# Designing a minibinder against a Planctomycetota nucleotidyltransferase family protein

How does a small helical protein cover oily side chains when charged ones lie right beside them? Burying a nonpolar surface is usually favorable, but burying a charge without a partner is costly. This site on a nucleotidyltransferase family protein from Planctomycetota poses that problem, mixing phenylalanines and other hydrophobic residues with acidic groups and loop backbone.

The target sequence: MSMTPDFRLFEVLTRHGVPFVVVGGHAVNFHGFIRGTEDTDVLWIRSPAAEAGLRGALEELAAEYIGNEIDPATGIESTHRVTEAFIRAERLMMLCTSAGFLDLFDYVPGYPSVPVRTVWEAGIDLDGVRFASLEWLRKLKQAAGRPKDLLDLEHLPPAGDSPNDR

The starting binder, 88 residues long: PPLTESEKWVIAFMAKLIRHHVRNNPADSGGEGAYERAADMILDIAYESGRMHDRRDRRRQGLEPDEEEDEDFRRKVARRRAILLRLQ

In silico complex, binder last:
Amino acid sequence: MSMTPDFRLFEVLTRHGVPFVVVGGHAVNFHGFIRGTEDTDVLWIRSPAAEAGLRGALEELAAEYIGNEIDPATGIESTHRVTEAFIRAERLMMLCTSAGFLDLFDYVPGYPSVPVRTVWEAGIDLDGVRFASLEWLRKLKQAAGRPKDLLDLEHLPPAGDSPNDR
Amino acid sequence: PPLTESEKWVIAFMAKLIRHHVRNNPADSGGEGAYERAADMILDIAYESGRMHDRRDRRRQGLEPDEEEDEDFRRKVARRRAILLRLQ
Repeated sequence: MSMTPDFRLFEVLTRHGVPFVVVGGHAVNFHGFIRGTEDTDVLWIRSPAAEAGLRGALEELAAEYIGNEIDPATGIESTHRVTEAFIRAERLMMLCTSAGFLDLFDYVPGYPSVPVRTVWEAGIDLDGVRFASLEWLRKLKQAAGRPKDLLDLEHLPPAGDSPNDR
Repeated sequence: PPLTESEKWVIAFMAKLIRHHVRNNPADSGGEGAYERAADMILDIAYESGRMHDRRDRRRQGLEPDEEEDEDFRRKVARRRAILLRLQ
């Protein structure tokens, strides 16, 4: 299929008018700690227009949501059709798409009082794709606290050290 | 086959991401071949992700993994690399 599926996710979301900010492994790579990443993680700003855009984007990407049960025929998690009701209701969507695996959050994990827009506004734009600021990326990794997140924190530069090319 | 508009967008974005890494990698910034090395790094990540996705899709369809797809992917990587180097 495509050799650059994760970046196609950014293209499709952008083209469909979904405001998002990249977090997780792609943001770690953006800030200079280059290491493999298996999923694309984004926070998005929910609105009726963004929900309509997301529906179109996920339709184009042939997206299905990943359930909690293992499909005995394949040995992997079962996947299910994404509906309009699912998009309206789900705060975290874990998706299998034609362009890779995508996790969409309409909230800031670990910071329930902070709207996504705050992280988005602080983000760094690269050609229309926003990446979380180093400060927010570090906050998100600290809150998650898994061994891989703590390793990322050890290798990321201190927040505010380097200006980005905007 | 000709590149789609979406593929062109992704390649242009990758070129900008590569330049971002060259500018912000103090161990390698500005050296001869820095763009080419950063391009190879970005392409390796994108290639690996695409292979993992294709293998999962084949398994979901009841198909065996096709390791011979590696030549097709290598050809796609080489084409993308050539384009990215022209955008340097």

The binder's first helix lies across target Phe7, Phe10 and Leu126, its second runs past target Asp6, Ile34 and Phe101, and its third meets the target's N-terminus. Every structure and binding change here comes from computer prediction, not from experiment. Each design is compared with its parent, the best design so far, and its mutations are kept only if it becomes the new parent.

1. What happens if binder Lys16 goes to Ala, His21 to Gln and Val77 to Leu? The predicted loss is large. In the parent, Lys16 forms a salt bridge with target Asp127, His21 rests on target Phe30, and Val77 touches target Met3. The model cannot place the variant reliably, so no single mutation can be blamed.

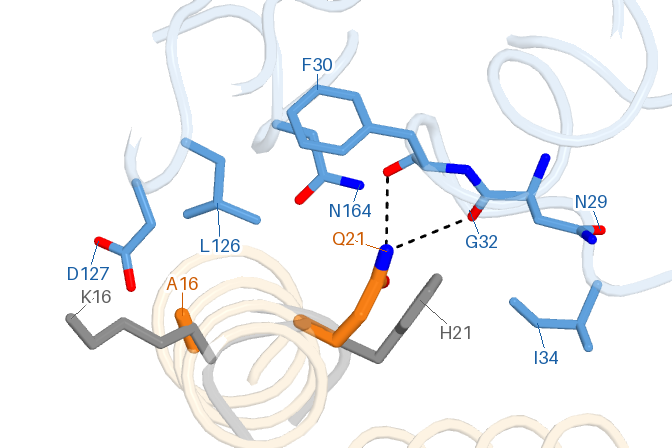
Binder His21 to Gln and Lys16 to Ala near target Phe30 and Asp127, with old side chains gray, new ones orange and target residues blue. In every panel, a dashed line is a polar contact in that particular model; a bond that most other predictions lack is treated as absent in the text.

2. Do His53 to Trp and Arg80 to Phe improve the binder? The pair is predicted to be neutral. On the second helix, Trp53 keeps histidine's hydrogen bond to the backbone of target Thr97 and also reaches target Met1 and Phe101. On the third, Phe80 only grazes target Met3, where arginine packed. The two effects may cancel, or both may be small.

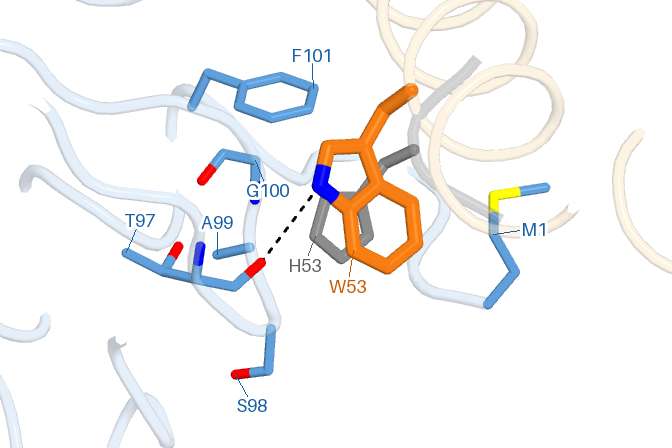
Binder His53 to Trp beside target Met1, Thr97 and Phe101.

3. What does His20 to Leu do in the binder's first helix? It is predicted to be deleterious. Leucine still touches target Phe30 and Asn164 but loses the hydrogen bond to the Phe30 backbone, and contacts shift elsewhere. One possible reason for the loss is that a flat ring fits against Phe30 better than a branched chain.

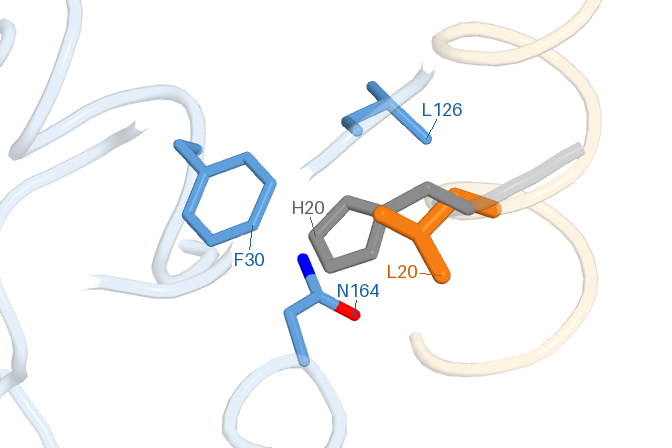
Binder His20 to Leu with target Phe30, Leu126 and Asn164.

4. How does the binder fare with Ser6 to Phe, His20 to Met and Lys76 to Trp? By the model, it is far less likely to bind. The original side chains hydrogen-bond to target Glu11 and the backbones of target Phe30 and Met1, respectively. Replacing them all may cost too much, but there is no trustworthy structure of the variant to check.

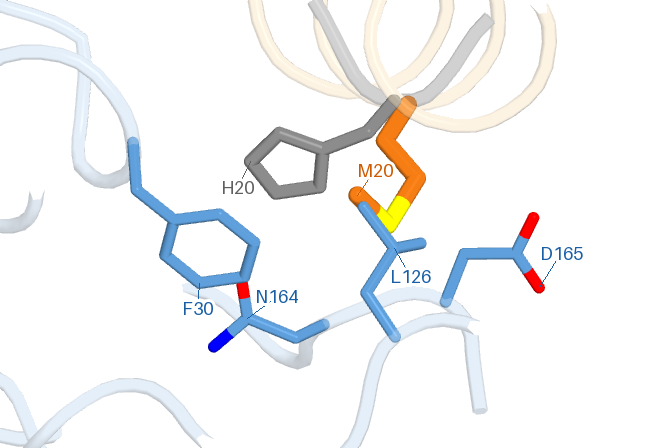
Binder His20 to Met, laid onto the parent's pose, near target Phe30 and Asn164.

5. And if binder Trp9 becomes Met? This is predicted to destabilize the complex severely. Tryptophan, on the first helix, covers target Phe10, Glu11 and Val129. With methionine the binder sits differently, and the side chain meets target Phe7, Arg8 and Ala99 instead. The broad, rigid ring probably holds the helix in place as a thin, flexible chain cannot.

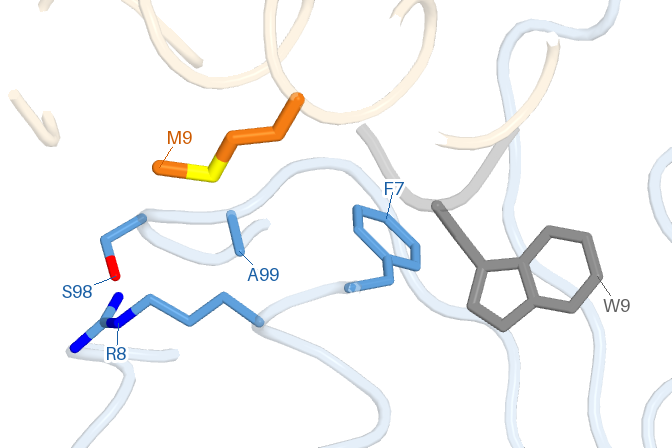
Binder Trp9 to Met, with the parent laid onto the new pose, near target Phe7, Arg8 and Ala99.

6. What comes of pairing binder His53 to Trp with Asp54 to Arg? The result is a predicted gain, and this design becomes the parent. Trp53 lies against target Met1, Gly100 and Phe101, without histidine's bond to target Thr97, while Arg54 touches Met1 as aspartate did. Since Trp53 also appears in a neutral design, Arg54 or the combination may matter, perhaps because positive charge suits this acidic site.

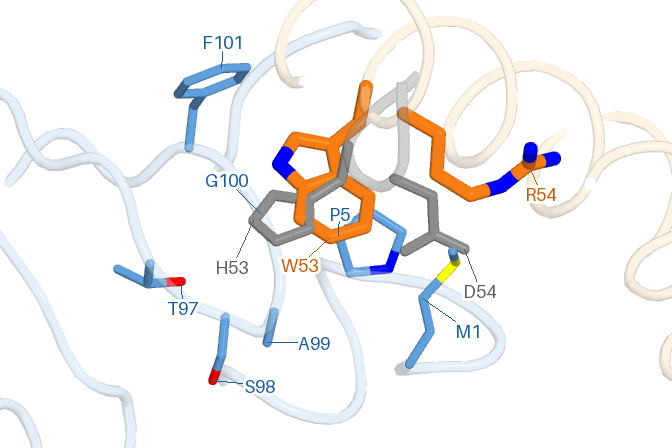
Binder His53 to Trp and Asp54 to Arg with target Met1, Gly100 and Phe101.

7. What is the effect of Ile45 to Ala in the binder's second helix? It is predicted to be beneficial and is carried forward. Isoleucine leans on target Ile34, whereas alanine meets target Arg35. Binder His21 moves from target Phe30 to Ile34, and binder His20 loses its backbone hydrogen bond. A smaller side chain may let the helix settle more comfortably against this loop.

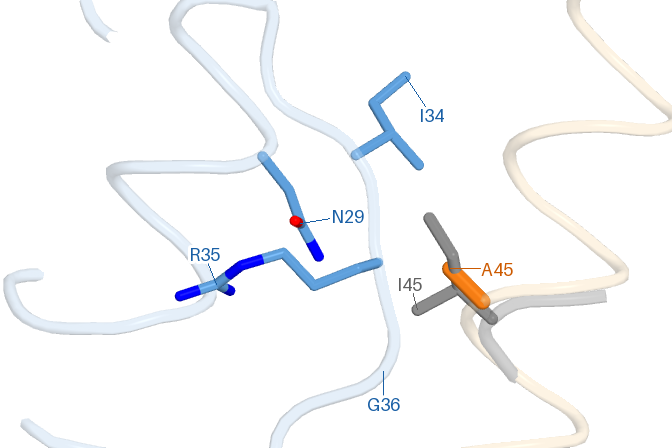
Binder Ile45 to Ala beside target Ile34, Arg35 and Gly36.

8. Does binder His20 to Trp make a difference? The prediction hardly moves, so histidine stays. Both rings contact target Phe30 and Leu126, and tryptophan adds target Asn164. Set beside the leucine result, this suggests a preference for a ring, although the parents differ.

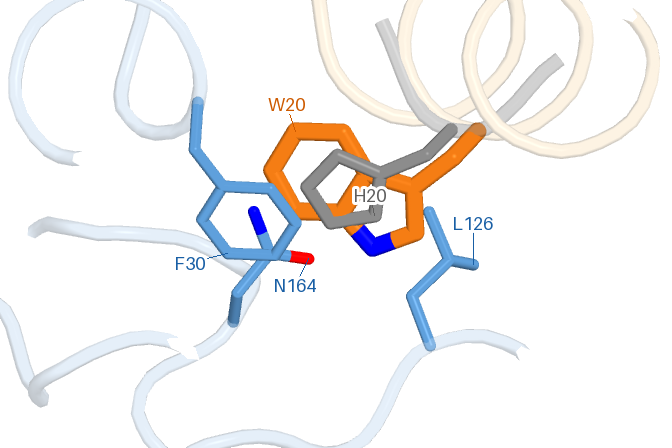
Binder His20 to Trp with target Phe30, Leu126 and Asn164.

9. What about binder Asp28 to Phe, Asp72 to Glu and Arg80 to Phe? Together they are predicted to stabilize the complex, and all three are kept. In a binder loop, Phe28 reaches target Ile34, where aspartate had no lasting contact. On the third helix, Glu72 packs against target Met3 instead of brushing target Met1, and Phe80 adds target Pro5 to arginine's contact with target Thr4. Extra nonpolar burial is a plausible cause, but the credit cannot be divided.

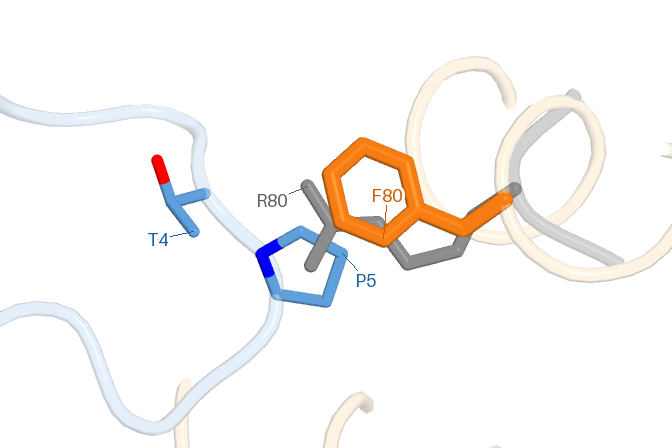
Binder Arg80 to Phe beside target Thr4 and Pro5.

10. How does binder Glu72 to Thr turn out? It is predicted to be neutral. The shorter, uncharged threonine still lies against target Met3, suggesting that this contact does not depend on glutamate's charge.

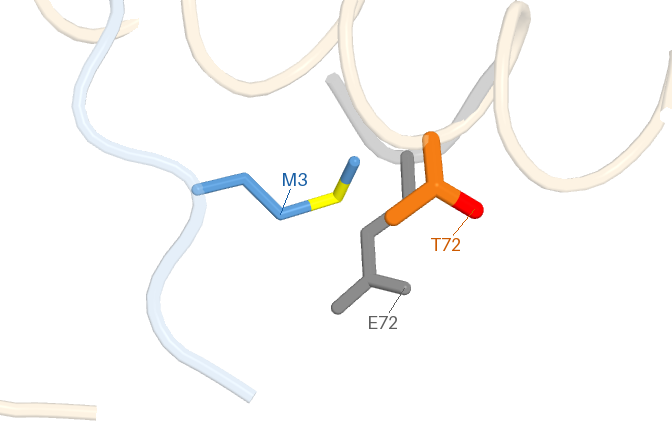
Binder Glu72 to Thr next to target Met3.

11. Does a hydrophobic choice, binder Glu72 to Leu, change the picture? The model finds neither gain nor loss, and Glu72 remains. Leucine seems a natural partner for methionine, yet it only skims target Met3. This position probably contributes little.

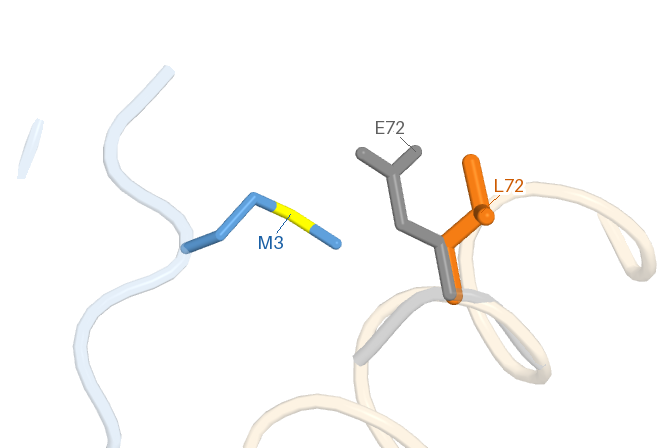
Binder Glu72 to Leu next to target Met3.

12. What follows from binder Asn24 to Trp and Met52 to Asn? Predicted binding is essentially unchanged. Trp24 extends asparagine's contact with target Pro163 to target Asn164, while Asn52 largely gives up methionine's packing against target Glu38. Either the changes offset each other or neither contact carries much weight.

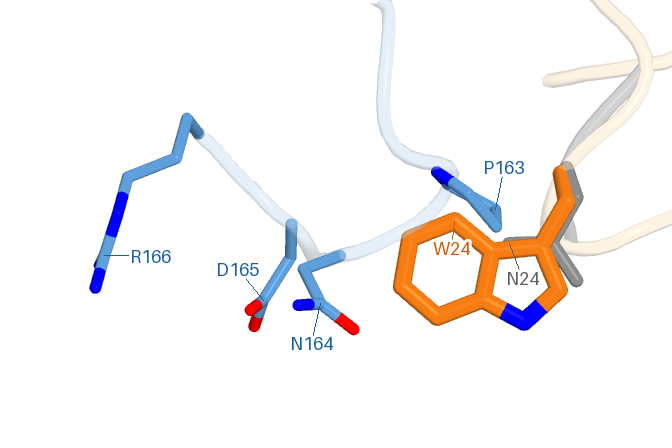
Binder Asn24 to Trp near target Pro163 and Asn164.

13. Do binder Arg23 to Gln and Ala46 to Tyr shift the balance? This design is about as likely to bind as the parent, by the model. Position 23 has no consistent target contact either way. Alanine touches target Pro5 and Asp6, whereas tyrosine bonds to the Pro5 backbone and reaches target Phe7. Binder Arg54 meanwhile loses its bond to the backbone of target Ser2, so contacts seem to be traded.

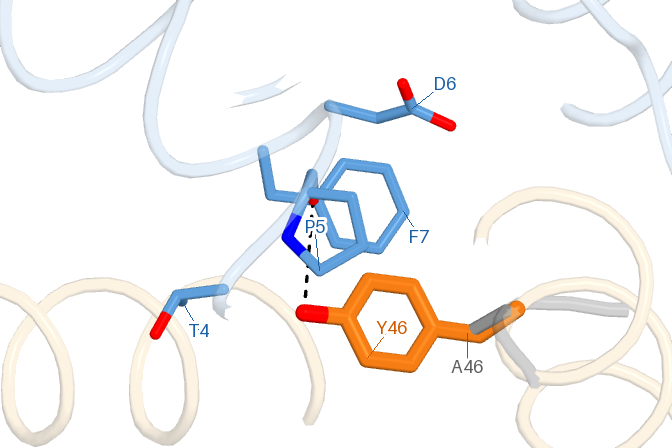
Binder Ala46 to Tyr with target Pro5, Asp6 and Phe7.

14. What if binder Thr4 becomes Ser and Met41 becomes Ala? The predicted effect is negligible. Position 4 makes no steady contact before or after, and alanine still reaches target Ile34, so methionine's length appears dispensable.

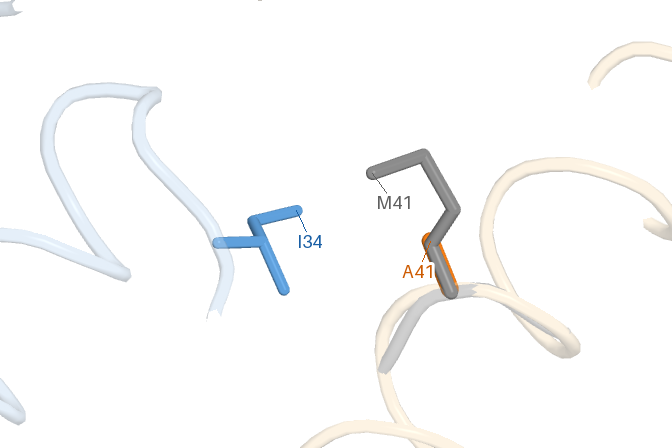
Binder Met41 to Ala beside target Ile34.

15. Does lengthening binder Asn24 to Gln matter? The mutation is predicted to be neutral. Asparagine rests on target Pro163, while glutamine only brushes it and target Asn164. Close packing here, near the target's C-terminus, seems optional.

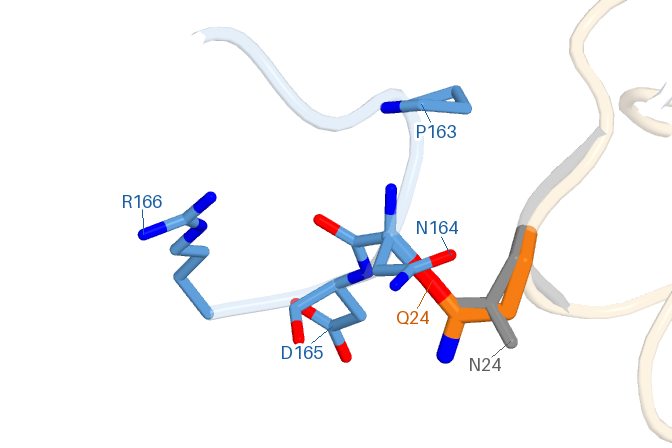
Binder Asn24 to Gln near target Pro163 and Asn164.

16. How do binder Ala45 to Glu and Arg60 to Lys play out? They are predicted to be strongly deleterious. Where alanine touched target Arg35, glutamate brings its negative charge close to target Asp6. Lys60 leaves arginine's partners, target Cys96 and Phe101, for target Ile76, Thr79 and a salt bridge with target Glu64. Repulsion at position 45 is a likely cause, though neither mutation is tested alone.

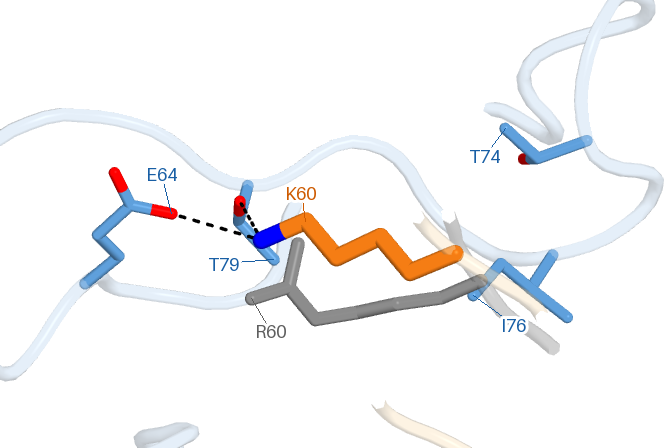
Binder Arg60 to Lys, with the parent laid onto the new pose, near target Glu64, Ile76 and Thr79.

17. What does Lys16 to Trp do to the binder's first helix? Predicted binding holds level, and lysine stays. Tryptophan gives up the salt bridge to target Asp127 but still lies against that residue and target Leu126. Covering this surface may serve as well as pairing its charge.

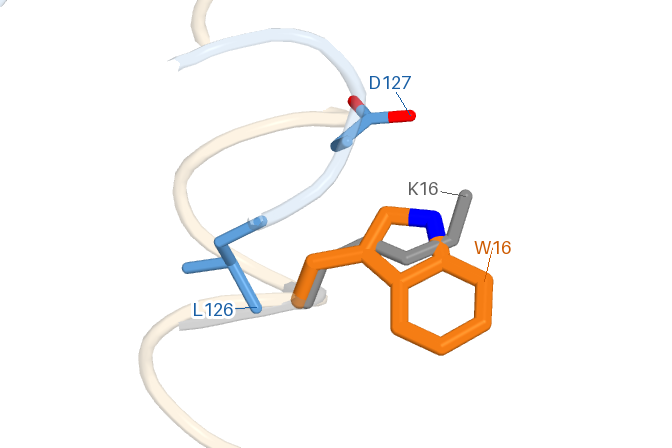
Binder Lys16 to Trp with target Leu126 and Asp127.

18. Where do binder Asn24 to Asp, Met41 to Leu and Arg60 to Ala lead? They bring no appreciable predicted change. Asp24 and Leu41 keep the contacts with target Pro163 and Ile34, respectively. Ala60 loses target Cys96 and Phe101 and scarcely reaches target Ile76. Arginine thus looks dispensable, which strengthens the suspicion against Glu45 in design 16.

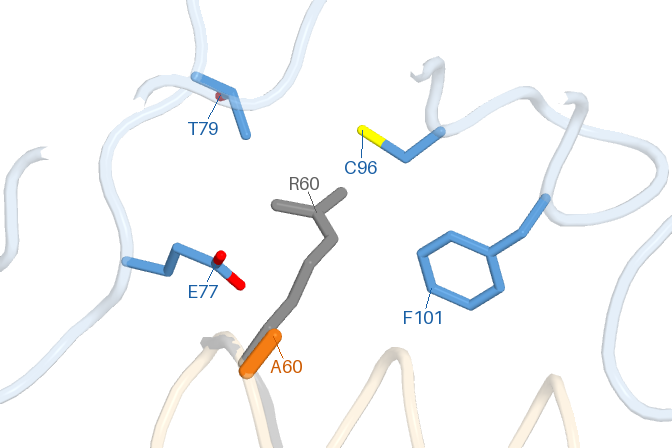
Binder Arg60 to Ala near target Cys96 and Phe101.

The best overall is design 9, which the model rates far more likely to bind than the start. It carries Asp28 to Phe, Ile45 to Ala, His53 to Trp, Asp54 to Arg, Asp72 to Glu and Arg80 to Phe.

Its sequence: PPLTESEKWVIAFMAKLIRHHVRNNPAFSGGEGAYERAADMILDAAYESGRMWRRRDRRRQGLEPDEEEDEEFRRKVARFRAILLRLQ

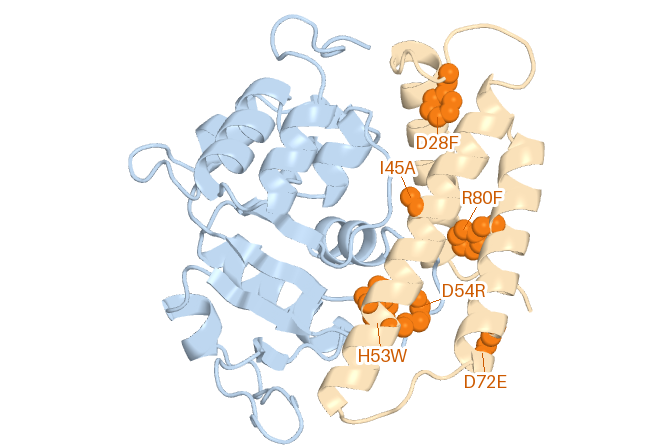
The whole final complex, with the target pale blue, the binder pale orange and side chains that differ from the start as orange spheres.

What, then, does this target want? The predictions favor a hydrophobic face on the binder's first helix, with a broad ring at Trp9 against target Phe10 and Val129. Binder Val10, Phe13, Met14 and Leu17 complete that face around target Phe7, though none is varied here. At binder position 20, a ring beside target Phe30 appears preferable, while position 16 accepts lysine or tryptophan.

On the second helix, the predictions favor a small, uncharged residue at 45. They also favor two sets of binder residues, each supported only as a group: Trp53 with Arg54, around target Phe101 and the N-terminus, and Phe28, Glu72 and Phe80, against target Ile34, Met3 and Pro5. Binder positions 24, 41 and 72 tolerate varied side chains. The changes to avoid, by the model, are trading the rings at 9 or 20 for nonaromatic chains and, probably, placing a negative charge at 45 near target Asp6.